Side-chain replacements in a minibinder against a Vicia replication protein A domain

The target was the replication protein A 70 kDa DNA-binding subunit B/D first OB fold domain-containing protein from Vicia.

Target sequence: MASVRCDYVTEITPAKESWDVVVQVIRLWFVSNMNSKQKYYVMEMVLMGEKGDNIQASVKKNLLSRFDNKIREGIVYNFKYFGVAANTGVYRTIKHQFKLNLQNPTVVTEVGAD

Starting binder sequence: DYPTFKERIAKMTKKEFDEFFENMRKEVLESTKKYGFSKERTEEVMKAFNEDYEESLRDYEKAQ

The predicted pose of the binder on its target:
Amino acid sequence: MASVRCDYVTEITPAKESWDVVVQVIRLWFVSNMNSKQKYYVMEMVLMGEKGDNIQASVKKNLLSRFDNKIREGIVYNFKYFGVAANTGVYRTIKHQFKLNLQNPTVVTEVGAD
Amino acid sequence: DYPTFKERIAKMTKKEFDEFFENMRKEVLESTKKYGFSKERTEEVMKAFNEDYEESLRDYEKAQ
Repeated sequence: MASVRCDYVTEITPAKESWDVVVQVIRLWFVSNMNSKQKYYVMEMVLMGEKGDNIQASVKKNLLSRFDNKIREGIVYNFKYFGVAANTGVYRTIKHQFKLNLQNPTVVTEVGAD
Repeated sequence: DYPTFKERIAKMTKKEFDEFFENMRKEVLESTKKYGFSKERTEEVMKAFNEDYEESLRDYEKAQ
């Protein structure tokens, strides 16, 4: 397989439709929310790129089953084919302008697992 | 607390487990069409999904 360099986290913007990054999951937690009096969860993450920069990522309730046993805190992954959105969250400790949203075609592969 | 995936699938019947993953597979495949993925990229995505499925099936079988 030809080696193609992954994208850096600093390069992430909504202008590109397809991203391929290597990140470490440095924090992972679940947030409960209410919608029409229904409790639901979102999985939130802080990811660190190869240059040490951080970006926030989320897995919405409808995709939790897909990803919640796949991603572990502290582990390095290759993330592909995720969505990019403006970082408008209340917790703006992460300086990156944008955040990742995992989506149906998102591929997550542990780096070094074989 | 949010229950682990292993705990959730362990409680499923085999029919429920199979339907759960088949529905997910359909959604993933449909998303590749929605985003206009090439045949090669679609195959990569579906291969990754199938590997996740096989791991989950092993976990399910161990819990039975």

All structures and binding outcomes described here were computed, and none was measured.

1. The first variant changed binder Val28 to Gln in helix 2, where the valine only grazed target Arg66 and Asn104. Against the starting design, which served as the initial reference, the predicted effect was strongly negative. No reliable bound pose emerged. A small nonpolar side chain may have been needed here to support the binder's own packing.

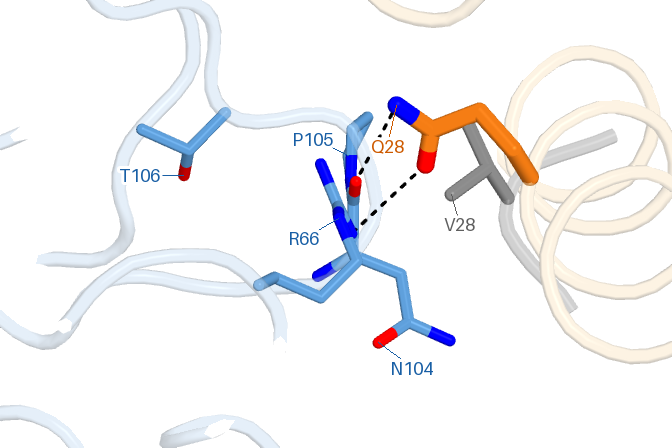
Binder Val28 to Gln near target Arg66, Asn104, Pro105 and Thr106, with the old side chain gray, the new one orange and target residues blue. Only one of the repeated predictions is pictured each time, with dashes for its possible hydrogen bonds; the text goes by what most predictions agree on, which may be fewer bonds.

2. Binder Arg41 to Val replaced a helix 3 residue that rested against target Tyr81. The predicted effect was neutral, and the reference was kept. Valine also lay against Tyr81, while binder Asp1 gained a salt bridge to target Lys39 and binder Ser31 lost contact with target Asn104. Nonpolar contact with the ring probably mattered more than arginine's charge.

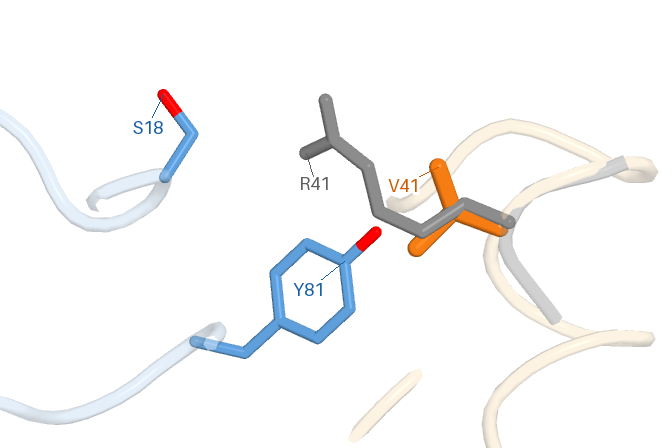
Binder Arg41 to Val beside target Ser18 and Tyr81.

3. Binder Tyr2 to Thr altered the N-terminal loop, where the tyrosine nestled against target Phe30, Tyr41, Leu64 and Asp68 and hydrogen-bonded to Asp68. This had a large negative predicted effect, and the binder could not be placed with confidence. Threonine retained a hydroxyl but was presumably too short to cover this largely hydrophobic patch.

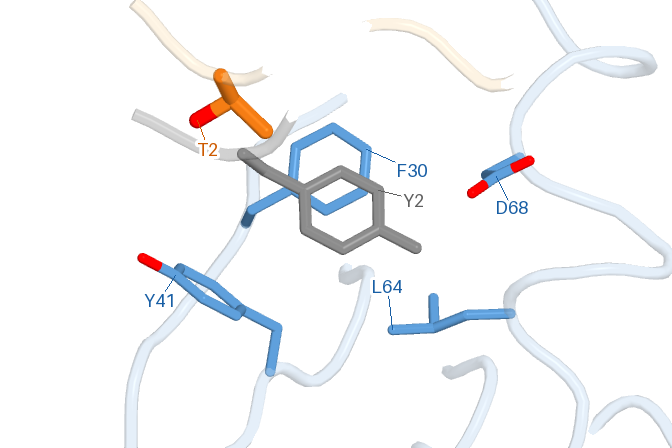
Binder Tyr2 to Thr, laid onto the reference pose, with target Phe30, Tyr41, Leu64 and Asp68.

4. In helix 1, binder Phe5 to His exchanged a ring that touched target Ser65 and Asn69. Predicted binding was essentially unchanged, so the replacement was not adopted. Histidine kept the Asn69 contact and hydrogen-bonded to the backbone of Ser65, suggesting that this polar surface suited either ring.

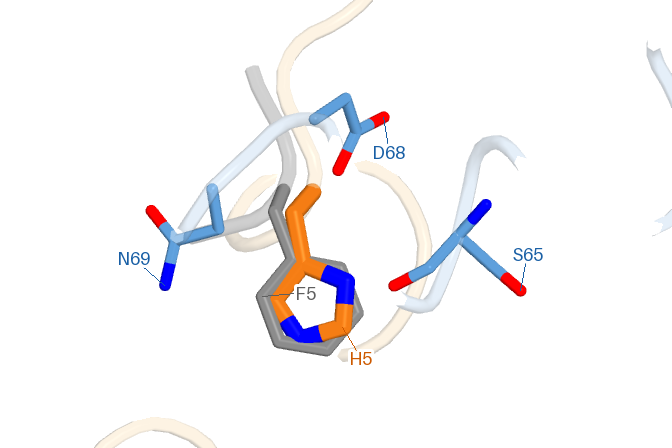
Binder Phe5 to His with target Ser65, Asp68 and Asn69.

5. This variant combined binder Phe37 to Asn, Phe49 to Tyr and Asp52 to His. Phe37, in the loop between helices 2 and 3, lay against target Tyr81 and Pro105. In helix 3, Phe49 brushed target Arg66 and Asp52 formed a salt bridge with target Lys70. The joint predicted effect was strongly negative, with no dependable pose. Losing the loop's hydrophobic contact was one plausible cause, but the replacements could not be judged separately.

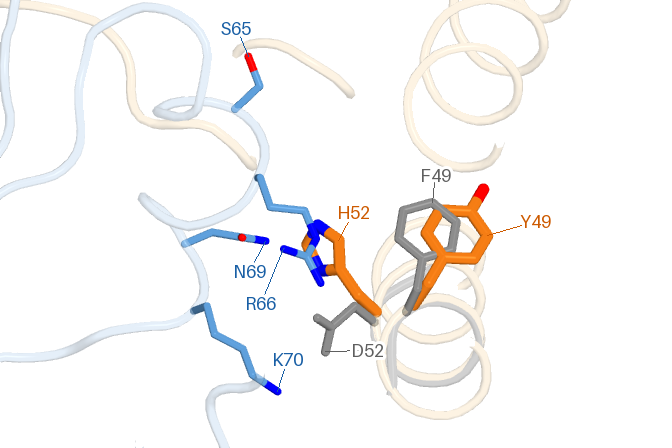
Binder Asp52 to His and Phe49 to Tyr, laid onto the reference pose, with target Ser65, Arg66, Asn69 and Lys70.

6. Binder Glu27 to Leu changed a helix 2 residue in marginal contact with target Asn104. The predicted effect was negative, and the binding pose became uncertain. So faint an original contact did not explain the result.

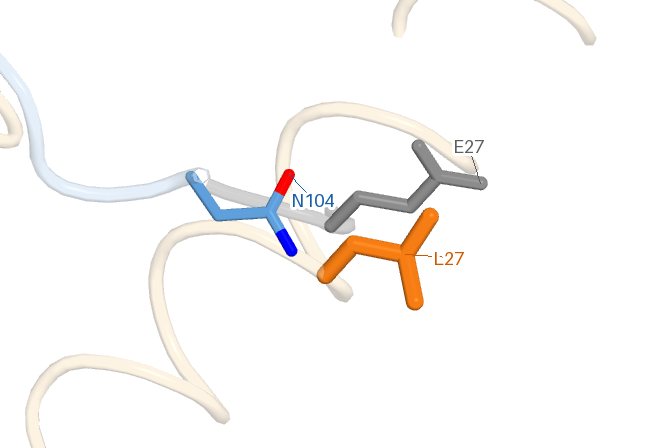
Binder Glu27 to Leu near target Asn104.

7. Binder Phe37 to Leu was made alone, at the loop position that covered target Tyr81 and Pro105. Its predicted effect proved negative, and no trustworthy pose was found. Hydrophobicity alone was apparently insufficient: branched leucine may have fitted the two target rings less well than flat phenylalanine.

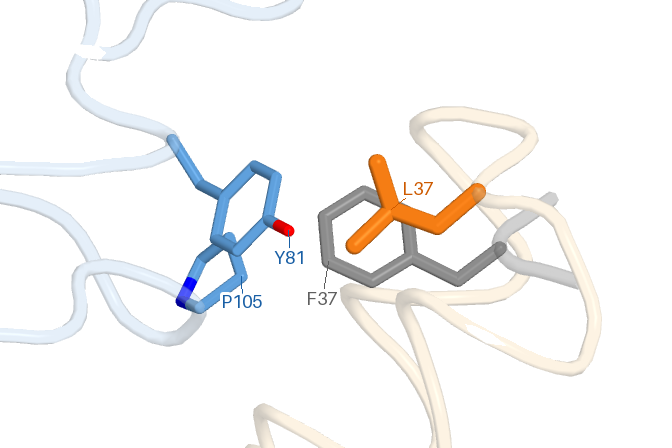
Binder Phe37 to Leu beside target Tyr81 and Pro105.

8. Binder Phe37 to Ile, Arg41 to Pro and Ala48 to Gly came together. Phe37 had touched target Tyr81 and Pro105, Arg41 target Tyr81, and Ala48 target Val107. The predicted effect was negative by a wide margin, leaving no credible pose. Proline and glycine both tend to destabilize helices, so helix 3 may have suffered along with the loop contact, though no single cause was isolated.

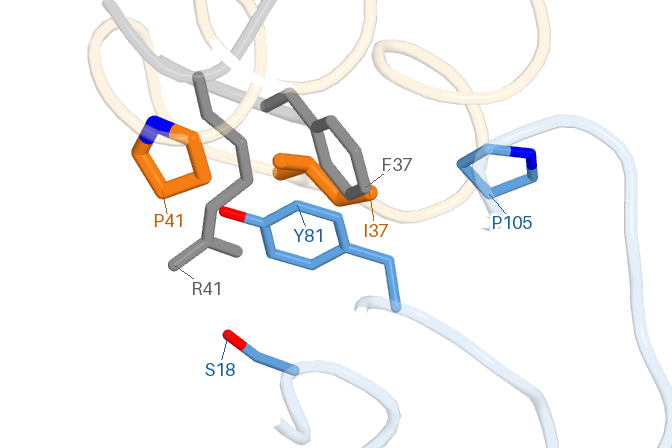
Binder Phe37 to Ile and Arg41 to Pro with target Ser18, Tyr81 and Pro105.

9. The next variant carried binder Thr4 to Ser, Tyr35 to Lys and Glu55 to Asp. Tyr35, in helix 2, hydrogen-bonded to target Gln103 and leaned on Gln103 and Pro105; the other two had no consistent target contact. The predicted effect was positive, and this variant became the reference. Lys35 kept the hydrogen bond and the Pro105 contact and added a salt bridge to target Glu17, while Ser4 and Asp55 remained unengaged. The new charge pair may have helped, but the gain belonged to the set as a whole.

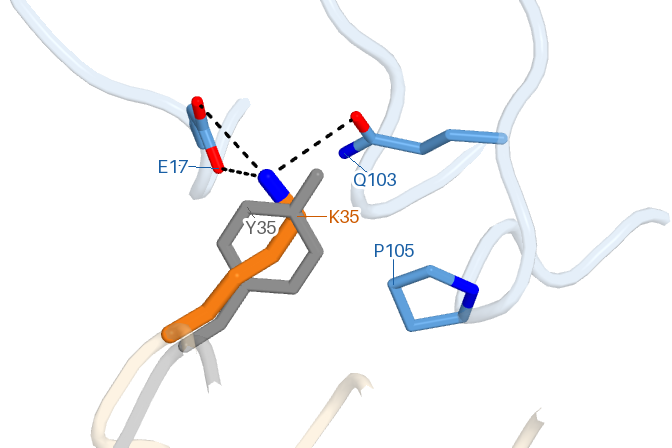
Binder Tyr35 to Lys with target Glu17, Gln103 and Pro105.

10. Binder Phe37 to Met and Arg41 to Met replaced two residues bearing on target Tyr81, the first also on Pro105. Together they had a neutral predicted effect and were not carried forward. The methionines preserved those contacts, and binder Glu44 gained packing against target Lys80. Flexible, unbranched nonpolar chains could probably adapt to the target rings.

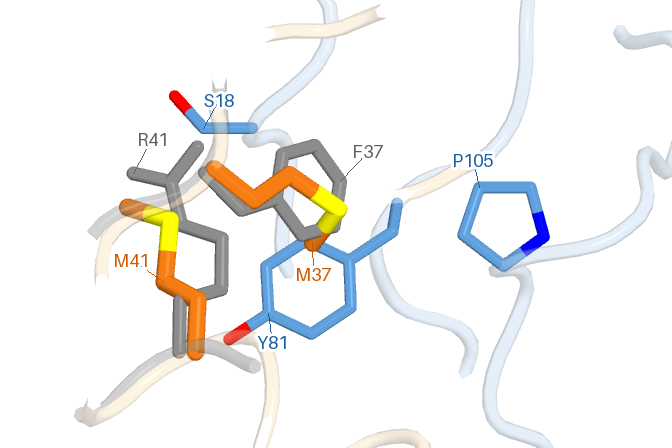
Binder Phe37 to Met and Arg41 to Met with target Ser18, Tyr81 and Pro105.

11. Binder Asp52 to Trp exchanged the helix 3 residue that touched target Lys70 and formed a salt bridge with it. The predicted effect was positive, and Trp52 joined the reference. Tryptophan lay across target Ser65 and Arg66 and hydrogen-bonded to the Ser65 backbone. Binder Phe5 meanwhile traded its contact with target Asn69 for a backbone hydrogen bond to target Asp68. The indole, offering both a broad face and an NH donor, likely contributed more than the surface salt bridge had.

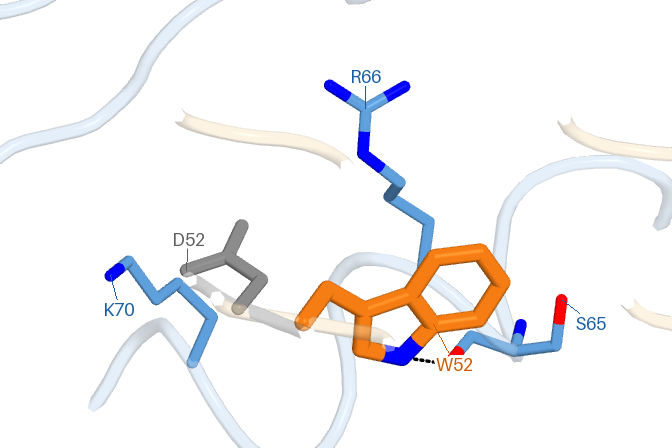
Binder Asp52 to Trp with target Ser65, Arg66 and Lys70.

12. Binder Arg41 to Gln again changed the helix 3 side chain resting on target Tyr81. Here the predicted effect was strongly negative. Glutamine still touched Tyr81, but the pose shifted: binder Asp1 lost its backbone hydrogen bond to target Tyr41, and binder Tyr2 lost its contact with target Phe30 and its hydrogen bond to target Asp68. Since valine and methionine had been tolerated, lost charge was an unlikely explanation. A polar amide may have suited the ring less well than those residues or arginine's longer hydrocarbon stem.

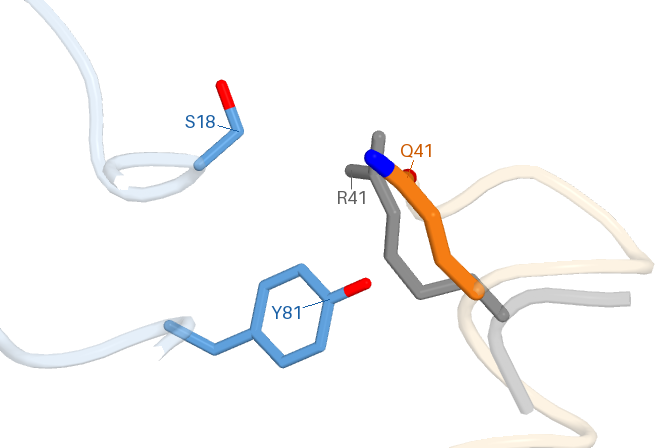
Binder Arg41 to Gln beside target Ser18 and Tyr81.

13. Binder Phe5 to Trp was paired with Glu44 to Thr. Phe5 touched target Ser65 and made a backbone hydrogen bond to target Asp68. Glu44, in helix 3, formed a salt bridge with target Lys80 and both touched and hydrogen-bonded to target Tyr81. A large negative effect was predicted. Trp5 met target Ser65 and Asn69, and binder Arg8 gained a salt bridge to Asp68, but Thr44 merely skimmed target Val107. The loss of glutamate's polar contacts was a likely cause, although tryptophan could have contributed.

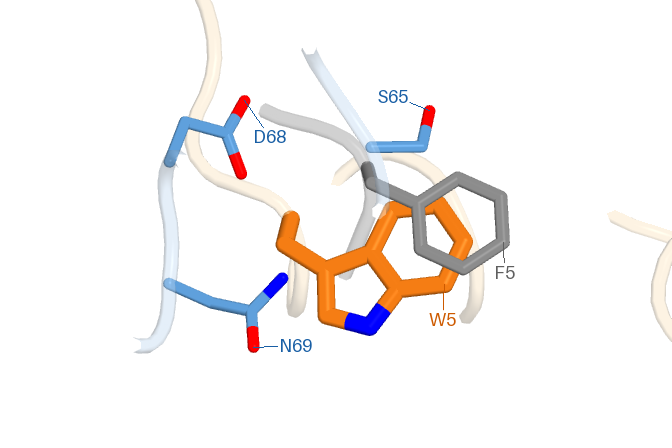
Binder Phe5 to Trp with target Ser65, Asp68 and Asn69.

14. Binder Glu44 to Asn changed only the partner of target Lys80 and Tyr81. The predicted effect was strongly negative, and the complex could not be modelled reliably. Asparagine, like threonine, is shorter than glutamate and uncharged, which suggested that this position needed reach, negative charge or both.

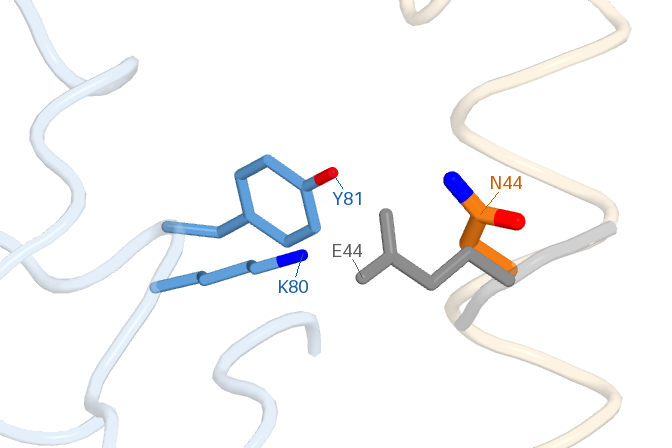
Binder Glu44 to Asn beside target Lys80 and Tyr81.

15. Binder Ile9 to Ser altered a helix 1 residue with no persistent target contact. The predicted effect came out positive, making this variant the reference. Serine did not engage the target either, so the contacts offered no explanation.

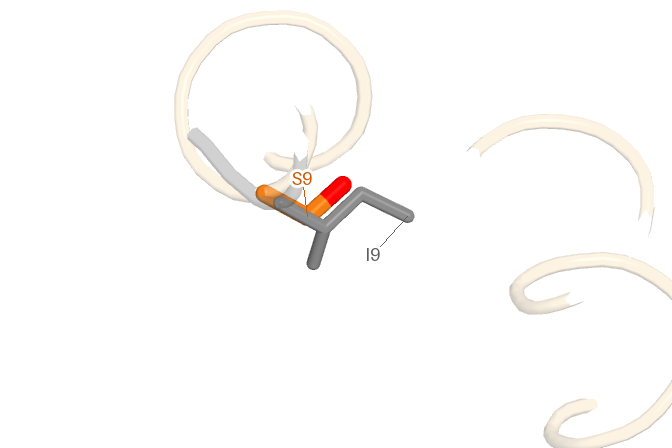
Binder Ile9 to Ser, with no target residue close enough to be drawn.

16. This variant combined binder Ser4 to Thr, Phe37 to Ile and Arg41 to Asp. Ser4, in the N-terminal loop, lightly touched target Asp68 and Asn69; Phe37 and Arg41 lay against target Tyr81, and Phe37 also against Pro105. Their predicted effect was strongly negative. Those contacts nevertheless survived, Asp41 added a hydrogen bond to Tyr81, and binder Glu44 gained packing on target Lys80, though binder Lys35 lost target Pro105. Branching at position 37 and a short polar group at 41 echoed earlier unfavorable replacements, but neither could be singled out.

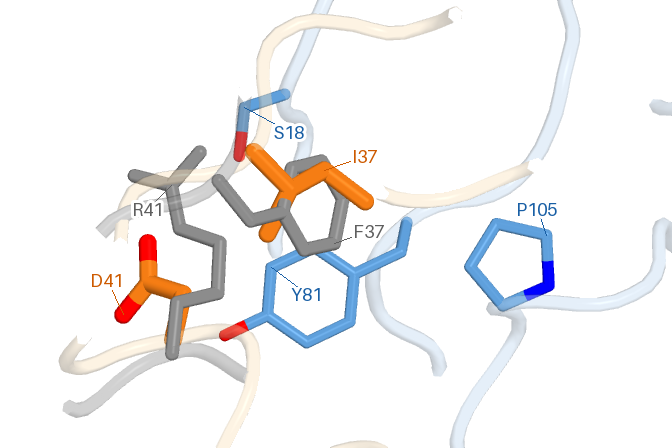
Binder Phe37 to Ile and Arg41 to Asp with target Ser18, Tyr81 and Pro105.

17. Binder Met24 to Glu in helix 2 accompanied Glu61 to Leu in helix 3. In the reference, Met24 only grazed target Asn62, and Glu61 had no lasting target contact. The pair had a positive predicted effect, and both were kept. Neither new residue engaged the target steadily, but binder Arg8 gained a hydrogen bond to target Ser65, and binder Arg41 one to target Ser18. The benefit may have been indirect and could not be assigned to either replacement.

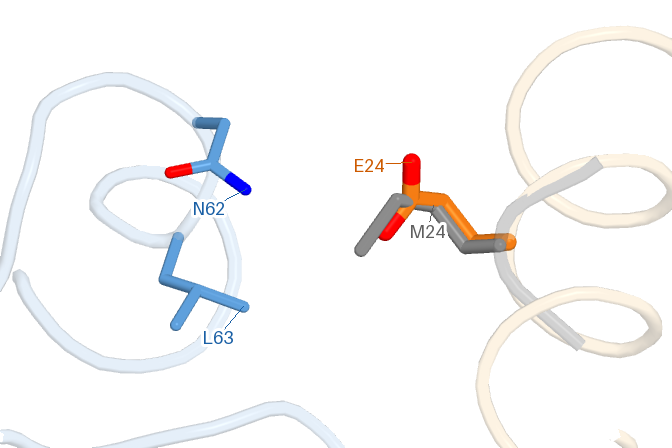
Binder Met24 to Glu near target Asn62 and Leu63.

Variant 17 was the best design overall, with a large positive predicted effect relative to the start. It carried Thr4 to Ser, Ile9 to Ser, Met24 to Glu, Tyr35 to Lys, Asp52 to Trp, Glu55 to Asp and Glu61 to Leu, and its interface was modelled with confidence.

Final binder sequence: DYPSFKERSAKMTKKEFDEFFENERKEVLESTKKKGFSKERTEEVMKAFNEWYEDSLRDYLKAQ

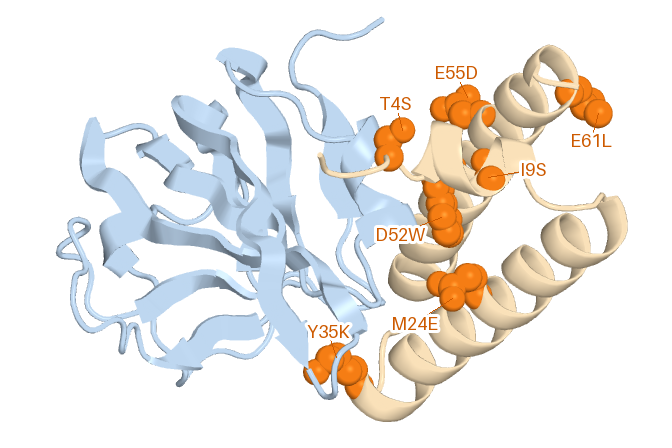
The whole final complex, with the target pale blue, the binder pale orange and side chains that differ from the start as orange spheres.

Taken together, the predictions favored aromatic side chains around the target's helical residues. Binder Tyr2 covered target Phe30, Tyr41 and Leu64 and hydrogen-bonded to Asp68, while binder Trp52 lay over target Ser65 and Arg66. Binder Phe5 and Arg8 also engaged target Ser65 and Asp68, with histidine tolerated at position 5.

Around target Tyr81, the predictions favored phenylalanine at binder position 37, arginine or a nonpolar residue such as valine at 41, or methionine at both. They favored glutamate at 44 to link target Lys80 and Tyr81. Binder Ser31, Val45 and Ala48 completed the packing on the target's Pro105 and Val107 patch, whereas Lys35 was not among the final contacts.

The predictions disfavored threonine at binder position 2, leucine at 37, glutamine at 41 and a short neutral residue at 44. They also disfavored Glu27 to Leu and Val28 to Gln, so residues that scarcely met the target were not necessarily free to change.